# Designing a minibinder against sirohydrochlorin cobaltochelatase

The target is sirohydrochlorin cobaltochelatase from Enterobacteriaceae.

Target sequence: MKKALLVVSFGTSYHDTCEKNIVACERDLAASCPDRDLFRAFTSGMIIRKLRQRDGIDIDTPFQALQKLAAQGYQDVAIQSLHIINGDEYEKIVREVQTLRPLFTRLTLACRC

Starting minibinder: GLGPGERAALEAEEEERTVNMALPILRMKKKKGMPIVPEYVRDFAQMVKNPRLKREVYAFLRTIQ

The predicted pose of the binder on its target:
């Protein structure tokens, strides 16, 4: 059974910040979950658009990432947030998880409160 | 901001896109003998507001129960 770890953050368009903060956290999380393939999503549409326009880099939203993982045959996806999720963002992610849960055998969300 | 009619229309479009994305994946999983949790499909069907789309999801659910 294919397992994934989807690490979600607000995102950054600054490469130094990405290396120091996001990549470091992703590495630590991946090391704690060696049986899961590592994936990334950003919640900020503005940052996603800037990375595409400036650098030609495509980063998925959480919803887009989950759709792709389901289509790729991942059955067990753990979602880990790197930041404090306010009530509105949390509820949005929860609704997306509820909506997409039928595509997986297991879909779990852990937030960093 | 969006008025009530505009918000309702956007929600209906989003719902239709979601169902149209999800059902082909579910049908592929069934065809390939991949595991599907019926309770998750039923929960999804209950969330769908459009009666035609809701019937489509329930029709799929009947094929795996």
């Amino acid at each position: 059974m294919k397992k994934a770890l989807l690490v979600v953050s607000f995102g950054t368009s600054y490469h130094d910040t990405c290396e120091k903060n996001i990549v470091a956290c992703e590495r630590d999380l991946a090391a704690s979950c060696p049986d899961r393939d590592l994936f990334r999503a950003f919640t900020s549409g503005m940052i996603i658009r800037k990375l595409r326009q400036r650098d030609g880099i495509d980063i998925d939203t959480p919803f887009q990432a989950l759709q792709k993982l389901a289509a790729q045959g991942y059955q067990d996806v753990a979602i880990q947030s790197l930041h404090i999720i306010n009530g509105d963002e949390y509820e949005k992610i929860v609704r997306e998880v509820q909506t997409l849960r039928p595509l997986f055998t297991r879909l779990t969300l852990a937030c960093r409160c | 901001g969006l008025g009530p009619g505009e918000r309702a229309a956007l929600e209906a479009e989003e719902e239709e896109r979601t169902v149209n994305m999800a059902l082909p994946i579910l049908r592929m999983k069934k065809k390939k003998g991949m595991p599907i949790v019926p309770e998750y499909v039923r929960d999804f069907a209950q969330m769908v507001k459009n009666p035609r789309l809701k019937r489509e999801v329930y029709a799929f659910l009947r094929t795996i129960q």

All structures and binding effects here are computed, and only experiments could confirm them.

## The binder helices facing target P102 and L103

Round 1 tests Y40H on the starting design, our first template (the best design so far, on which each substitution is made). Y40, in binder helix 2, packs against target R101 and P102. Relative to the template, Y40H is predicted to make the interaction neither stronger nor weaker. H40 keeps both contacts, so a smaller aromatic ring seems to serve here, although binder K29 loses a hydrogen bond to target Q75. The template keeps Y40.

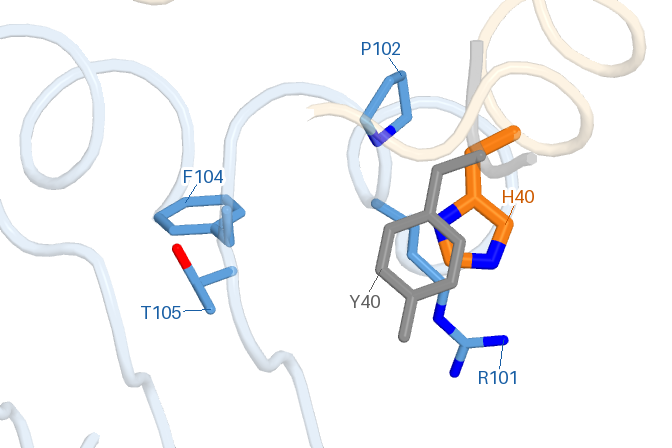
Y40H beside target R101, P102, F104 and T105, with the old side chain in gray, the new one in orange and the target's residues in blue. Throughout, dashed lines are the polar contacts of just the one model drawn; the text counts only contacts that most of the models share.

Round 2 makes K29I in binder helix 1, where the lysine hydrogen-bonds to target Q75 and to the backbone of target L103. The modelled interface is likely worse than the template's. The variant has no reliable placement on the target. An isoleucine side chain cannot donate hydrogen bonds, which may explain the loss.

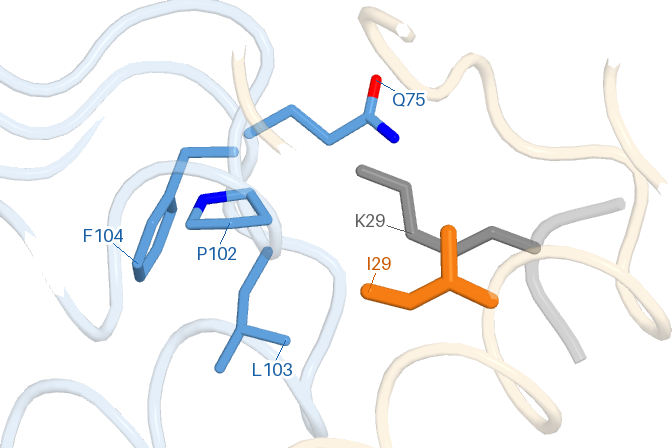
K29I with target Q75, P102, L103 and F104.

Round 3 tries F44K in binder helix 2, replacing a ring that rests on target T99 and P102. From the prediction, my guess is that F44K weakens binding. No trustworthy complex emerges. Perhaps a long, charged side chain is costly to hold against this partly nonpolar patch.

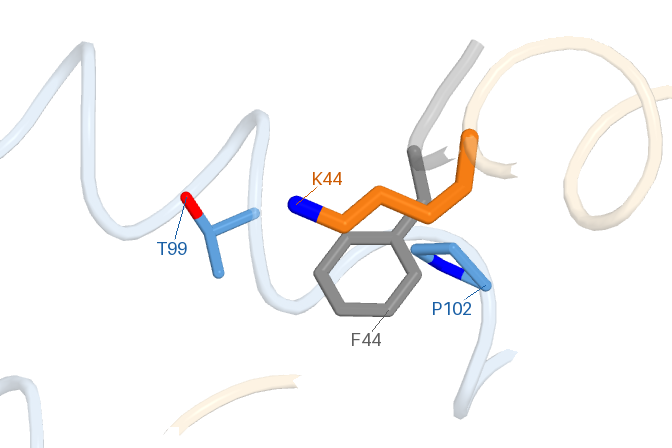
F44K with target T99 and P102.

Round 4 introduces V41Y, also in binder helix 2, at a valine that only grazes target P102. The substitution is predicted to reduce affinity. The variant's position on the target is uncertain. A light contact need not mean spare room, and tyrosine may crowd either the target or the binder's own helices.

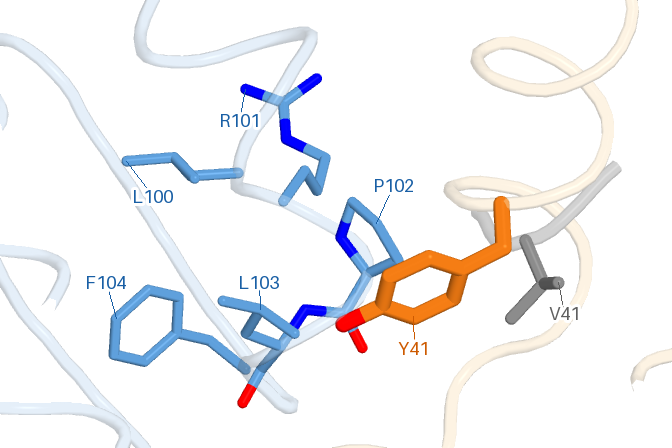
V41Y superimposed on the template's pose, with target L100, R101, P102, L103 and F104.

## Binder helix 1 along the target surface

Round 5 makes A22P, at a binder alanine that just brushes target L103. It would seem that A22P leaves predicted affinity lower. The model finds no convincing binding arrangement. Proline lacks the backbone NH that a helix needs for hydrogen bonding, so it probably distorts helix 1.

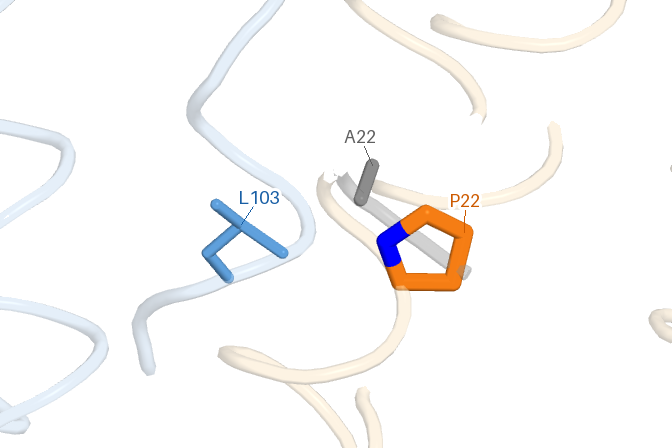
A22P overlaid on the template's pose, near target L103.

Round 6 tests I25S. Binder I25 lies against target A70 and L103, both nonpolar. Compared with the template, I25S gives a weaker computed interaction. The variant cannot be placed with confidence. Serine is short and polar, and presumably leaves this hydrophobic patch poorly covered.

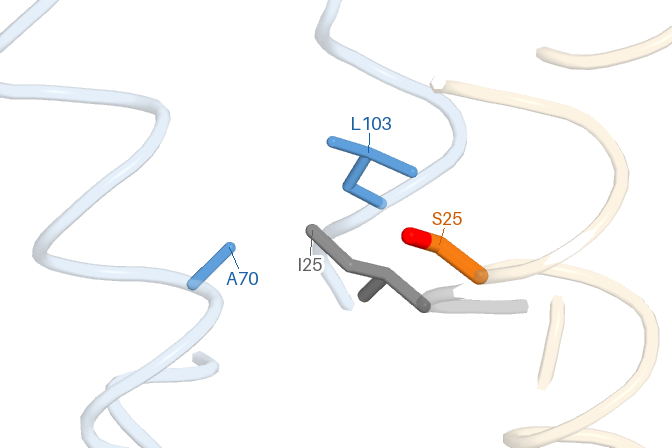
I25S with target A70 and L103.

Round 7 brings L26Y, at a binder leucine that packs against target P102 and L103. The predicted interface is likely poorer than that of the template. There is no dependable pose to inspect, but either the rigid ring or its hydroxyl could be a poor match for these nonpolar neighbours.

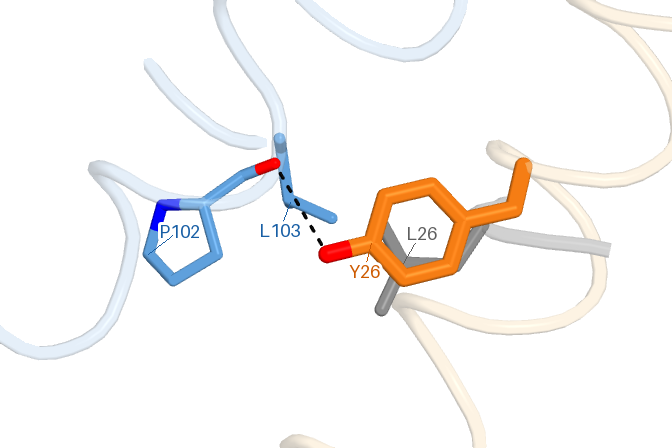
L26Y with target P102 and L103.

Round 8 replaces the same leucine, on target P102 and L103, with phenylalanine. My reading of the model is that L26F weakens binding. Again no clear pose appears. Phenylalanine is tyrosine without the hydroxyl, so that group alone cannot explain the previous round; the ring's size or shape is the likelier difficulty.

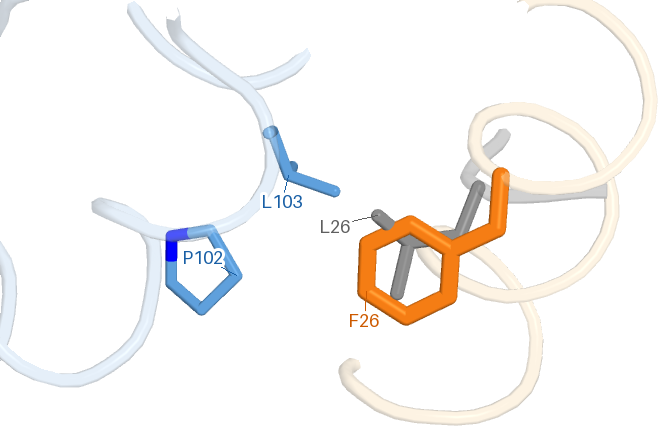
L26F with target P102 and L103.

Round 9 tries L26K, putting a flexible, charged chain where the binder's leucine meets target P102 and L103. The substitution reduces computed affinity. How the variant would sit is unresolved. Lysine gives up leucine's branched shape and may bring charge into a place that offers it no partner.

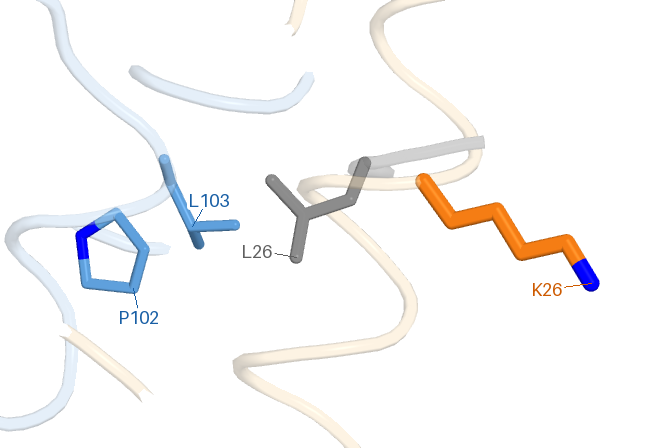
L26K placed on the template's pose, with target P102 and L103.

Round 10 makes L26W, offering the largest aromatic side chain to the same target pair, P102 and L103. Modelled affinity appears to end up lower. This variant, too, lacks a credible pose. Taken together, the substitutions at binder position 26 suggest a need for something both compact and nonpolar, and the template keeps its leucine.

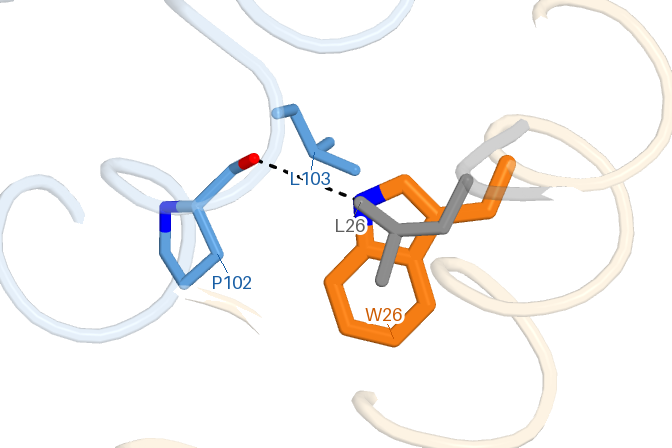
L26W with target P102 and L103.

Round 11 tests M21P, where the binder's methionine contacts target Q67 and L103. Relative to the template, M21P is expected to make the interaction weaker. No well-defined complex is predicted. Proline removes a long packing side chain and may also bend the helix, and this round cannot separate the two effects.

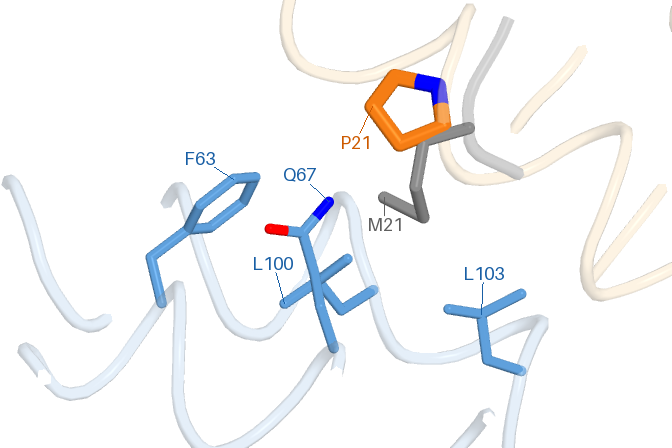
M21P with target F63, Q67, L100 and L103.

Round 12 makes K29D, reversing the charge of the binder residue that bonds to target Q75 and the L103 backbone. The computed interface is likely worse than the template's. The variant's docking is unreliable. Aspartate is short and, like isoleucine, cannot donate a side-chain hydrogen bond to a backbone carbonyl, which would account for both results. The starting design remains the template.

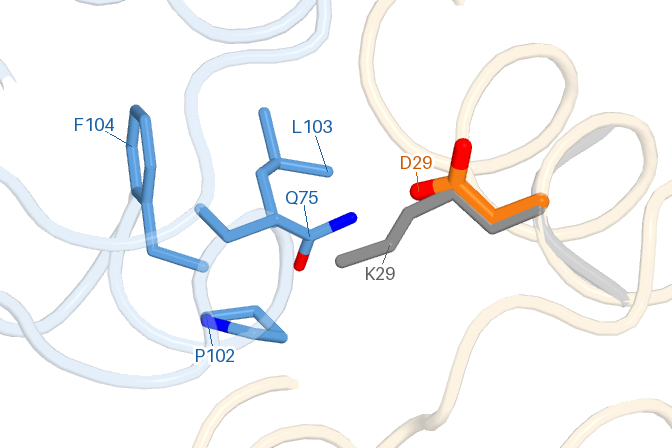
K29D superimposed on the template's pose, with target Q75, P102, L103 and F104.

## Binder helix 3 and the helices at the interface

Round 13 introduces E56M in binder helix 3, at a glutamate with no consistent contact with the target. Going by the model, my guess is that E56M strengthens binding. M56 makes no lasting target contact either, though binder K29 gains a hydrogen bond to the backbone of target P102. The local contacts do not explain the gain, which may be an indirect effect on the binder's fold. E56M enters the template.

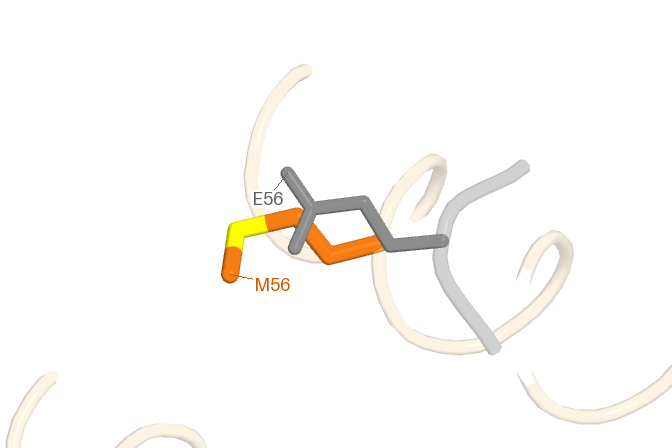
E56M, with no target residue near enough to be drawn.

Round 14 tests A22I in binder helix 1. In the current template, A22 packs against target L103. The substitution is predicted to enhance affinity, and it is carried forward.

I22 still contacts target L103, and its larger nonpolar side chain probably fills the space better without interrupting the helix as proline would. The binder also appears to shift: its P35 and V37 gain contact with target T105, and its Y40 with target R106. Meanwhile binder M21 leaves target Q67 and L103, and binder I25 leaves target A70. One substitution can thus redistribute contacts well beyond its own position.

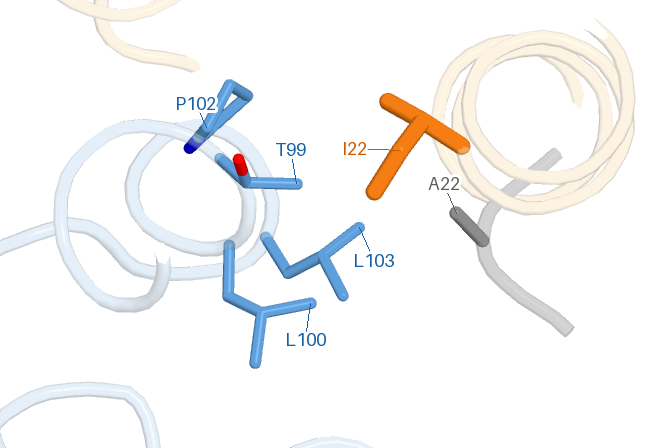
A22I with target T99, L100, P102 and L103.

Round 15 tries K29R at the binder lysine that hydrogen-bonds to target Q75 and the L103 backbone. It would seem that K29R leaves predicted affinity about where it was. R29 keeps the backbone bond and packs against target L103, but no longer bonds to Q75. Alongside the isoleucine and aspartate results, this suggests that what matters is a long, positively charged donor that reaches the backbone. The template retains K29.

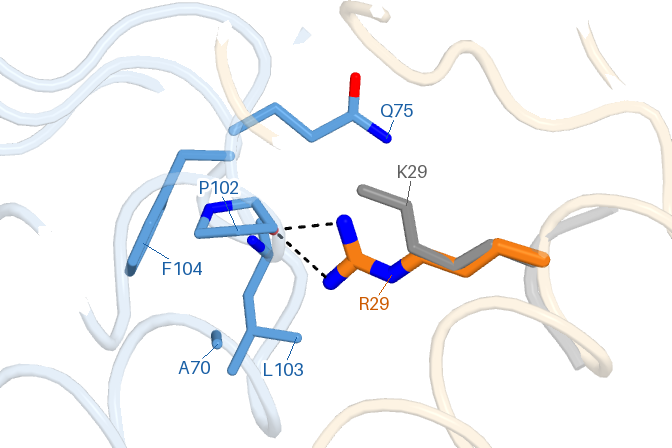
K29R with target A70, Q75, P102, L103 and F104.

Round 16 makes F44S in binder helix 2, where the phenylalanine packs against target T99 and P102. Relative to the template, F44S makes the modelled interaction stronger, and it becomes part of the template.

S44 keeps both contacts and adds a hydrogen bond to the backbone of target T99. Binder Y40 now bonds to the backbone of target L107, and the backbone of binder D43 to target Q98. Binder M21 regains target Q67, while binder P35 loses its packing on target T105. A small polar residue probably lets helix 2 settle closer and form these bonds. Lysine, long and charged, would not offer that close approach, although it was tested on an earlier template.

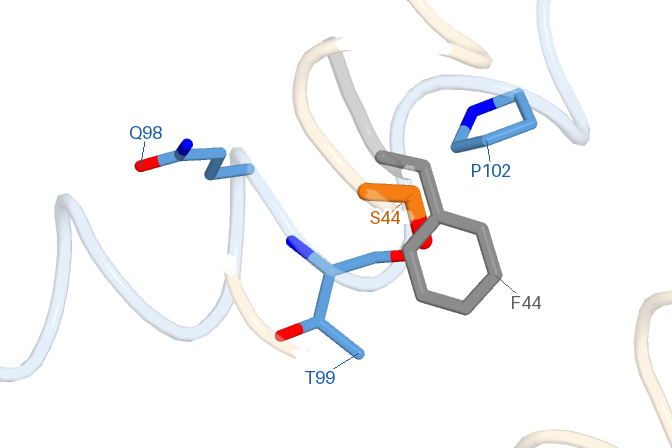
F44S with target Q98, T99 and P102.

## The binder loop and the contacts around target Q98 and T99

Round 17 tests P35E in the loop between binder helices 1 and 2. Here the proline makes only a glancing contact with target T105. The predicted interface is likely far worse than the template's. No reliable bound arrangement is found. So light a contact does not explain so large a loss; proline's restricted backbone may instead hold the loop in shape and keep the two helices aligned. P35 stays.

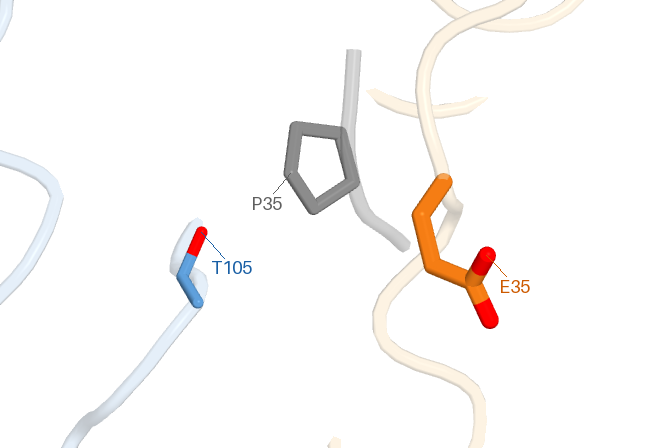
P35E overlaid on the template's pose, near target T105.

Round 18 introduces M47R in binder helix 2, where methionine lies against target R95 and Q98. From the computed result, my guess is that M47R greatly weakens binding.

R47 hydrogen-bonds to the backbone of target Q98 but gives up the methionine's packing. Binder L26 moves from target P102 to L103, and binder M34 and P35 meet target Q75. Binder K29 loses its bond to Q75, and binder Y40 its contact with target F104. Repulsion from target R95 may drive this rearrangement, and the new hydrogen bond evidently does not compensate. The template keeps M47.

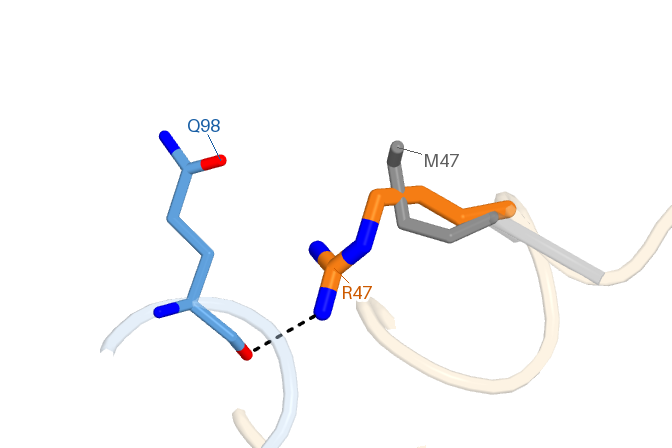
M47R near target Q98, with the previous binder laid onto the variant's pose.

Round 19 makes I22V, shortening by one carbon the binder residue that now packs against target T99 and L103. The substitution is predicted to reduce affinity. V22 touches L103 but no longer reaches T99. Binder T18 picks up T99 and binder P35 regains target T105, yet binder S44 loses its packing on T99, and binder D43 its bond and packing with target Q98. Isoleucine's extra reach probably helps seat both helices, so I22 is retained.

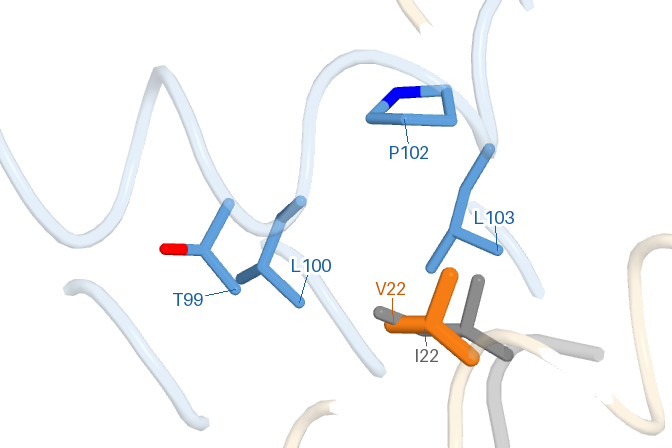
I22V with target T99, L100, P102 and L103.

## What this target asks of a binder

The best design overall comes from round 16 and carries E56M, A22I and F44S. It is predicted to bind far better than the starting design, and its interface is modelled with confidence.

Final sequence: GLGPGERAALEAEEEERTVNMILPILRMKKKKGMPIVPEYVRDSAQMVKNPRLKRMVYAFLRTIQ

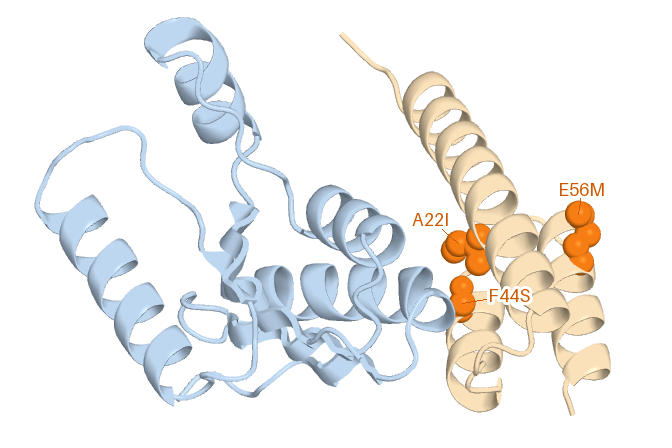
The final complex, with the target in pale blue, the binder in pale orange and the side chains that differ from the start as orange spheres.

On binder helix 1, the predictions favor aliphatic side chains over target T99, P102 and L103. Isoleucine is preferred to alanine or valine at position 22, isoleucine to serine at 25, and leucine to aromatics or lysine at 26. Binder M21 extends this face to target Q67. Position 29 calls for a long, positive hydrogen-bond donor, lysine or arginine, that reaches the backbone of target L103.

On binder helix 2, they favor a small polar residue, serine, at 44 to bond to the backbone of target T99, and uncharged methionine at 47 against target R95 and Q98. Binder D43 also engages Q98. Binder Y40 covers target R101, F104 and R106 and bonds to the L107 backbone; histidine performs comparably there, but was tested only in the starting design. In the binder loop, V37 rests on target T105 and P35 is worth keeping. Away from the interface, methionine is favored over glutamate at binder position 56, for reasons that remain unclear.

The predictions argue against proline at binder positions 21 and 22, bulky rings at 26 and 41, and isoleucine or aspartate at 29. They also disfavor positive charge at 26, 44 and 47, with especially large predicted losses for arginine at 47 and for glutamate in place of the loop's proline at 35.